The binder covers a largely helical surface of a bacterial DUF86 domain-containing protein, where a nonpolar patch lies between a short loop and several charged side chains.

Target sequence: MDTVILAEKLESLRRCIKRIEQKKPDNVDQLKQDIDLQDILVLNLTRAVQLSVDIGSHIVSHTDHAAPQTMGRVFTLLQEIGAISASTCHRLIKAVGFRNVAIHQYEVINWAIVYAVCERSIQDFRQFALEISRYAGL

Starting 66-residue minibinder: QKFPSEEVEREVYDLLFGPYIEYMENRGNPRAQREIAEEAFRELVKIVGEEQARELLAEFLGIKEQ

A model of the two together, with the target as the first chain:
Amino acid sequence: MDTVILAEKLESLRRCIKRIEQKKPDNVDQLKQDIDLQDILVLNLTRAVQLSVDIGSHIVSHTDHAAPQTMGRVFTLLQEIGAISASTCHRLIKAVGFRNVAIHQYEVINWAIVYAVCERSIQDFRQFALEISRYAGL
Amino acid sequence: QKFPSEEVEREVYDLLFGPYIEYMENRGNPRAQREIAEEAFRELVKIVGEEQARELLAEFLGIKEQ
């Protein structure tokens, strides 16, 4: 496990989280009416998911497990080896689901849902980063 | 508009995020979508009551017409 690579990816993840935090809307109407804000949030949320998968894939590649066939399987394997909690695993698997909706069905995203869970998503990625850092000794 | 506070509104939508994603992932499988919606309904009722839960579920999953 290359801790320099993990630290770099964790820093990139923390920057995405910070960007989401800086841009989170004051209310749902602001988000529904501001296409630029919608784009910024979706970009950073989906990038945060991708970075989390990249971090997990790096860790899993240094185990005896077969390469995961899906992004969600990465988090299941991280839980199995004790790198992340069951709660973090469950929430990150749902974040993969959101990323897939955002990429394939952007036009039908329910922005009221995105608004309401924006703060929870920030906490979920922060908890993931914390648990990975503890696991890797960083 | 129809919640006693923003905190309750956020709690409702936080509860619905997982079911929303699962519902969208099951396009083309109406039985699975119905089961997801029914379970989400049961959880919503605990927070807002039956009438409001039904309205939110319809709006949340995009099955509300007009």
């Amino acid at each position: 496990m290359d801790t320099v690579i993990l630290a770099e990816k964790l820093e990139s993840l923390r920057r995405c989280i910070k960007r989401i935090e800086q841009k989170k809307p004051d209310n749902v109407d602001q988000l529904k009416q501001d296409i630029d804000l919608q784009d910024i949030l979706v970009l950073n949320l989906t990038r945060a998911v991708q970075l989390s998968v990249d971090i997990g894939s790096h860790i899993v590649s240094h185990t005896d497990h077969a390469a995961p066939q899906t992004m969600g399987r990465v988090f299941t394997l991280l839980q199995e080896i004790g790198a992340i909690s069951a709660s973090t695993c469950h929430r990150l698997i749902k974040a993969v689901g959101f990323r897939n909706v955002a990429i394939h069905q952007y036009e039908v995203i329910n922005w009221a849902i995105v608004y309401a869970v924006c703060e929870r998503s920030i906490q979920d990625f922060r908890q993931f980063a914390l648990e990975i850092s503890r696991y890797a000794g960083l | 508009q129809k919640f006693p506070s923003e905190e309750v509104e956020r709690e409702v939508y936080d509860l619905l995020f997982g079911p929303y994603i699962e519902y969208m992932e099951n396009r083309g499988n109406p039985r699975a979508q119905r089961e997801i919606a029914e379970e989400a309904f049961r959880e919503l009722v605990k927070i807002v009551g039956e009438e409001q839960a039904r309205e939110l579920l319809a709006e949340f999953l995009g099955i509300k017409e007009q």

Binder helix 1 lays Y13, F17, Y20, I21 and M24 across the patch, which includes target F98, V101, I113, A116 and V117. From helix 3, binder F60 reaches the target loop at N110. All structures and outcomes here are computed, and none has been checked by experiment.

Carrying E25Q/R27V/F60L, the binder is predicted to bind about as well as its parent, the starting design, which is retained. V27 gives up a hydrogen bond to target Q105, Q25 stays marginal, and L60 preserves both the backbone hydrogen bond to target N110 and the packing against I113.

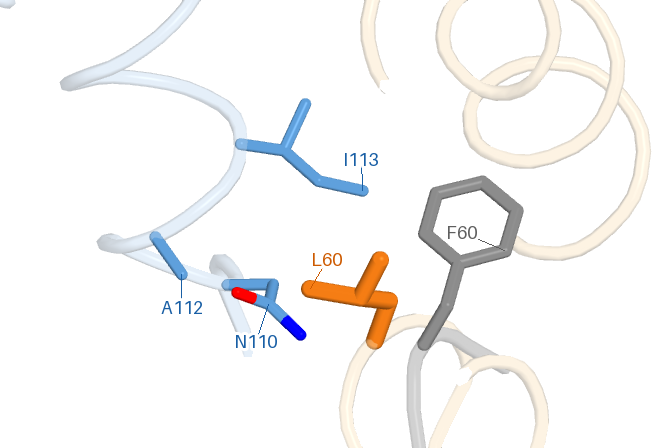
F60L beside target N110, A112 and I113, with the old side chain gray, the new one orange and target residues blue. Each close-up shows one of several predicted models, with close polar atoms joined by dashes; some don't hold up in repeat predictions, and the text doesn't count them.

The D14W/I21E mutant is expected to bind less readily and is dropped. It has no reliably modelled pose. In the parent, D14 pairs with target R120 and I21 rests on target G97 and F98, so losing a salt bridge or placing a charge on nonpolar surface could each be responsible.

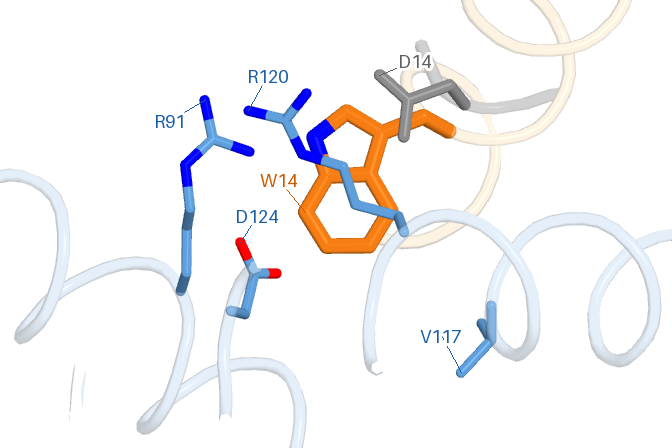
D14W with target R91, R120 and D124.

Through F17L/F60Y, predicted affinity rises, and this mutant becomes the parent. L17 only grazes the target patch that F17 covered, whereas Y60 keeps its contacts with target N110 and I113 and adds A112. At target R120, the salt bridge from binder D14 gives way to packing and a hydrogen bond from binder R10. The broader contact at position 60 may help, but neither mutation is tested alone.

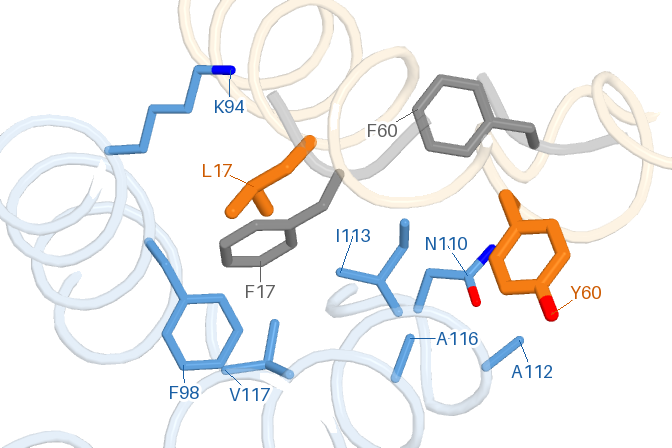
F17L and F60Y with target K94, F98, N110, A112 and I113.

With E9D/Y13F, the modelled hold on the target tightens, and both mutations are kept. The shorter D9 loses a salt bridge to target R120 but also withdraws from the like charge of target E119. F13 lies on target A116, V117 and R120, as Y13 did. Reduced repulsion, or a less polar ring on this surface, may account for the gain.

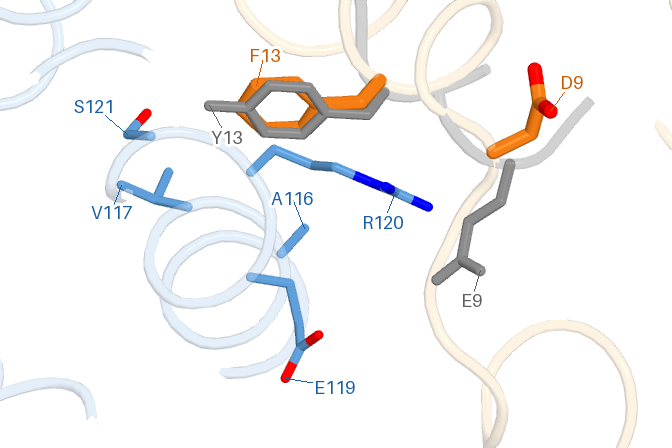
Y13F and E9D with target A116, V117, E119 and R120.

Carrying E25M/Y60H, the binder is predicted to be far weaker than the parent, which stands. M25 gains packing on target V101, but H60 keeps only the backbone bond to N110 and no longer covers A112 and I113. Binder R10 and D14 also lose contacts, including the D14 salt bridge to target R91. The smaller, more polar histidine probably suits this patch poorly.

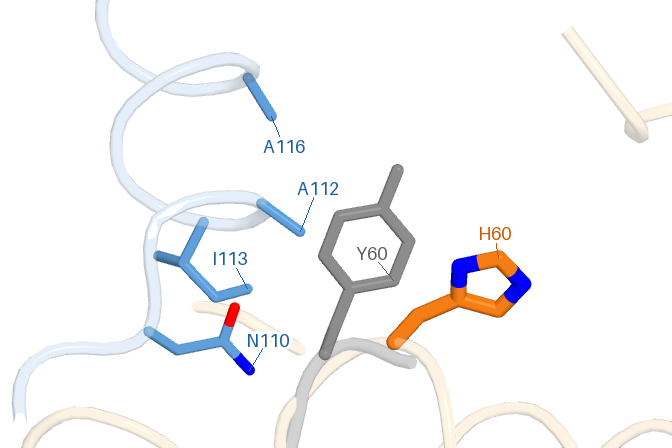
Y60H with target N110, A112 and I113.

The L17E/I21V/E59D mutant is expected to bind much less readily and is discarded. No dependable pose emerges. In the parent, L17 and I21 both lie against target K94 and F98, and E59 contacts target N110 and A112. A carboxylate beside F98 is a plausible liability, although the two shortened side chains may contribute.

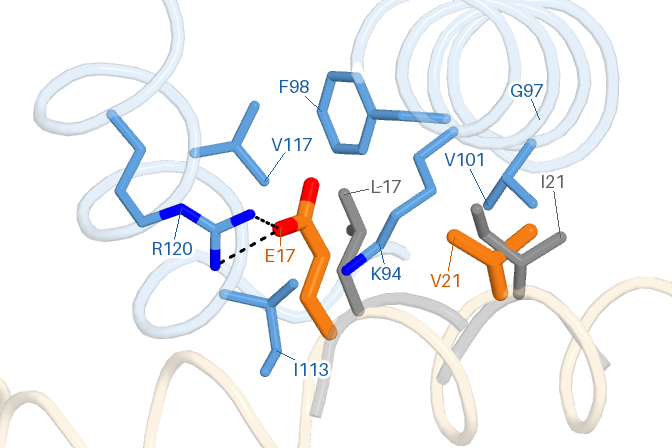
I21V and L17E with target K94, G97, F98 and I113.

Through L16V/I47V/E59I, computed affinity rises, giving a new parent. V16 brushes target I113, and position 47, in helix 2, remains without a stable target contact. I59 keeps the backbone bond to target N110 but loses packing on A112. These contacts do not explain the improvement.

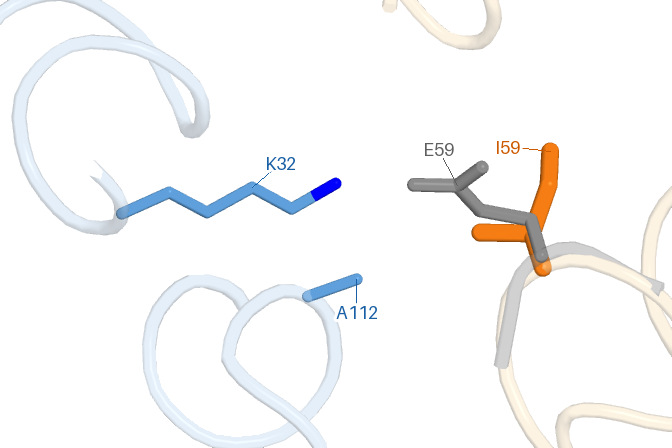
E59I with target K32 and A112.

With E11A/V16I/I63V, the predicted hold tightens, and all three are carried forward. Positions 11 and 63 have no persistent target contact before or after, and I16 skims target I113 as V16 did. The effect may be indirect: binder D9 gains a salt bridge to target R120 and binder K2 meets target E119, while binder V8 and R10 lose contacts around R120.

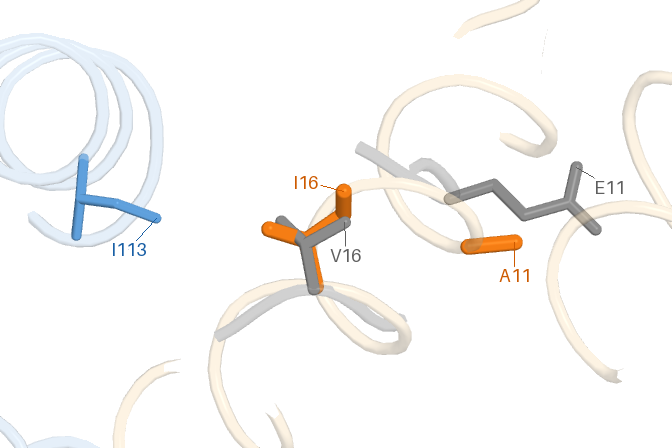
V16I and E11A with target I113.

Carrying Y20H/I59V, the binder is predicted to be much weaker, so the parent is unchanged. H20 still lies against target N110 and I113 but lacks the hydrogen bond that Y20 makes to the N110 backbone. V59 retains its own bond to N110. The likeliest cause is that histidine cannot reach as far as the tyrosine hydroxyl.

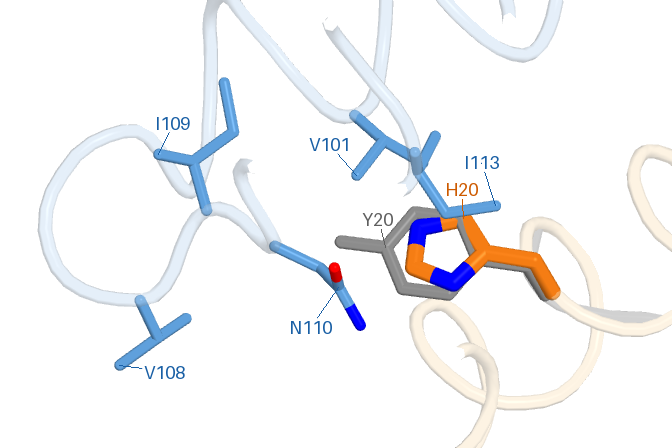
Y20H with target V108, I109, N110 and I113.

The Q1M/E65I mutant is expected to bind more readily and takes over as parent. Q1 only skirted target Y115 and R120, whereas M1 forms a backbone hydrogen bond to R120. Binder K2 leaves target E119, and position 65 still has no lasting target contact. A better anchored N-terminus may be the benefit, though an indirect effect of I65 cannot be excluded.

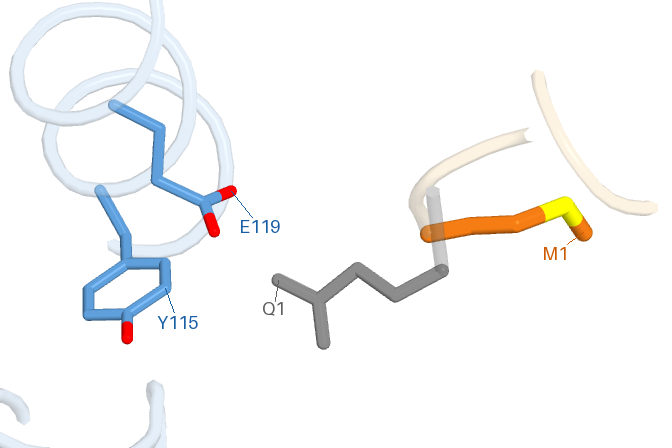
Q1M with target Y115 and E119.

Through Y20R/E25D, predicted affinity falls sharply, and the mutant is set aside. It cannot be placed on the target with confidence. Since E25 hardly engages target Q105 in the parent, suspicion falls on position 20, where a flexible, charged side chain replaces a tyrosine that both covers target I113 and bonds to N110.

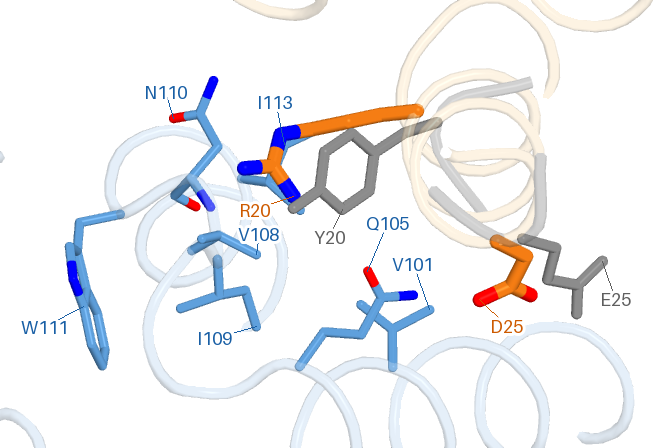
Y20R and E25D, laid onto the parent's pose, with target Q105, N110 and I113.

With M24V/R27L, the modelled hold loosens, and neither mutation is kept. V24 still meets target V101 and Q105 but loses V108 and the backbone bond to Q105. L27 cannot replace the arginine's hydrogen bond to Q105 and only grazes V108. Binder M1 also loses its bond to target R120. This edge of the site appears to need longer side chains.

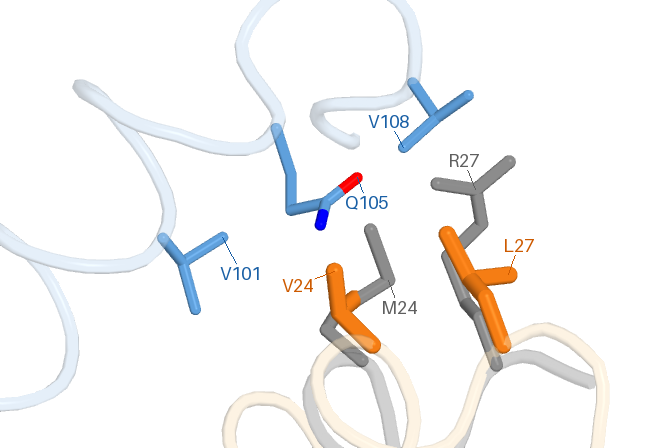
M24V and R27L with target V101, Q105 and V108.

Carrying D14M/Y20T/I21A, the binder is predicted to be far weaker, and the parent stays. No trustworthy pose is found. The mutations remove the charge that pairs with target R91, the ring against N110 and I113, and most of the side chain covering G97 and F98. Any of these losses could matter.

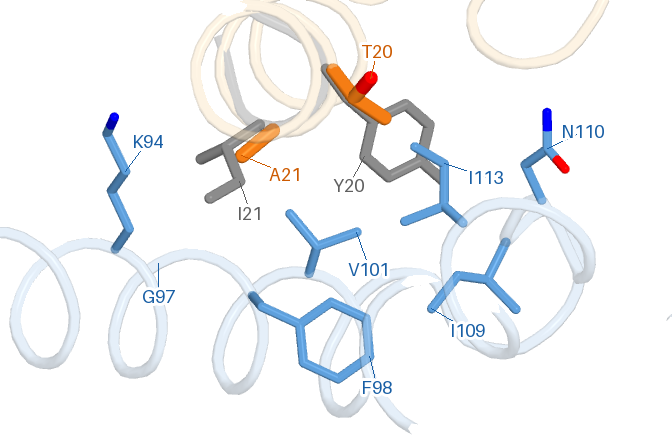
I21A and Y20T, laid onto the parent's pose, with target G97, F98, N110 and I113.

The D14E/I59H mutant is expected to bind far less readily and is not retained. E14 keeps the salt bridge to target R91 but loses the backbone hydrogen bond to K94, and binder M1 loses its bond to target R120. H59 keeps the bond to target N110 and adds packing on A112. The longer acid may shift helix 1, but these modest changes only partly explain so large a drop.

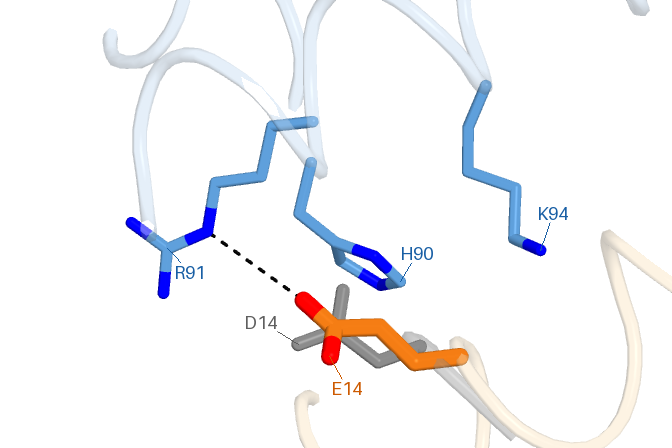
D14E with target H90, R91 and K94.

Through I21V/M24K/E25F, computed affinity falls, leaving the parent in place. V21 loses target K94 and F98 while picking up V101. K24 preserves the methionine's contacts and adds a hydrogen bond to the target V108 backbone, and F25 settles on N100 and V101. Binder R27, however, loses its contacts with target Q105 and V108. The losses at positions 21 and 27 may outweigh the additions.

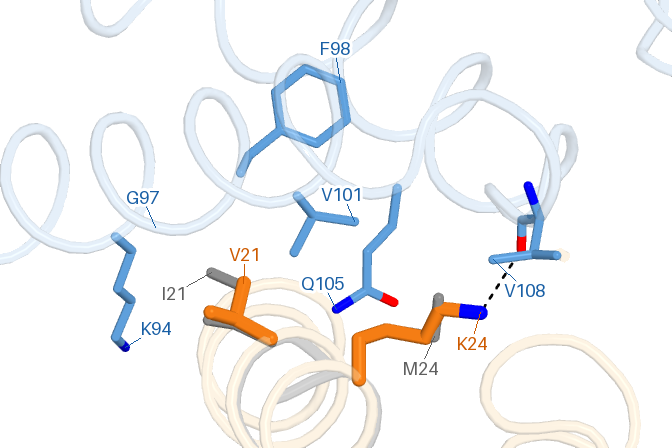
M24K and I21V with target K94, F98, V101, Q105 and V108.

With E25R/L57V, the predicted hold is essentially unchanged, and the parent is kept. Position 25 makes only glancing contact with target Q105 with either charge, and position 57 has no stable target contact with either side chain, consistent with both being peripheral.

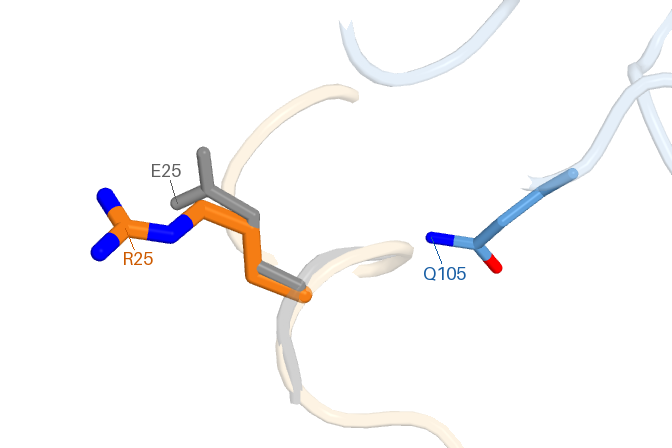
E25R with target Q105.

The best design is the parent established by Q1M/E65I. It carries Q1M/E9D/E11A/Y13F/L16I/F17L/I47V/E59I/F60Y/I63V/E65I, has a confidently modelled interface, and is predicted to bind far better than the starting design.

Final sequence: MKFPSEEVDRAVFDLILGPYIEYMENRGNPRAQREIAEEAFRELVKVVGEEQARELLAIYLGVKIQ

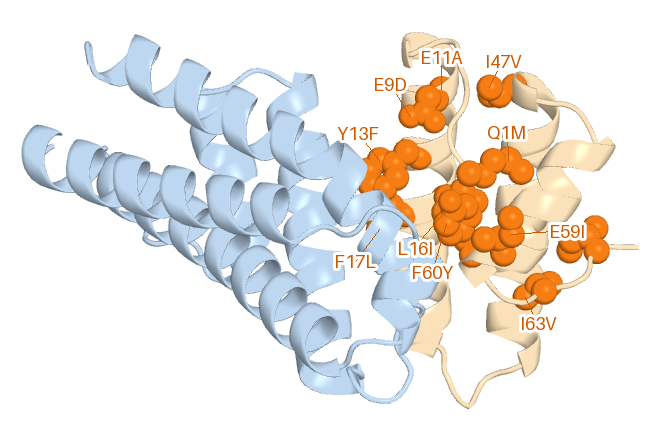
The final complex, with the target pale blue, the binder pale orange and side chains that differ from the start as orange spheres.

The predictions favor a binder whose helix 1 presents a nonpolar face: F13 on target A116 and V117, I21 on G97 and F98, and a long side chain such as M24 reaching V101 and V108. At target N110 and I113 they favor two tyrosines. Binder Y20 bonds to the N110 backbone, and every mutant replacing it fares far worse, while binder Y60 covers A112 and I113. The bonds from binder positions 59 and 60 to N110 use the backbone and survive several substitutions. Around this core, the favored polar pairs are binder D14 with target R91 and K94, binder D9 and the M1 backbone with target R120, binder R10 with target D124, and binder R27 with target Q105.

The predictions disfavor mutants with acids at binder positions 17 or 21, smaller side chains at 21 or 24, histidine at 59 or 60, or any replacement tried for D14 or Y20. Position 25 appears to tolerate glutamine or arginine. Because the mutations always come in groups, these single-position preferences remain inferences.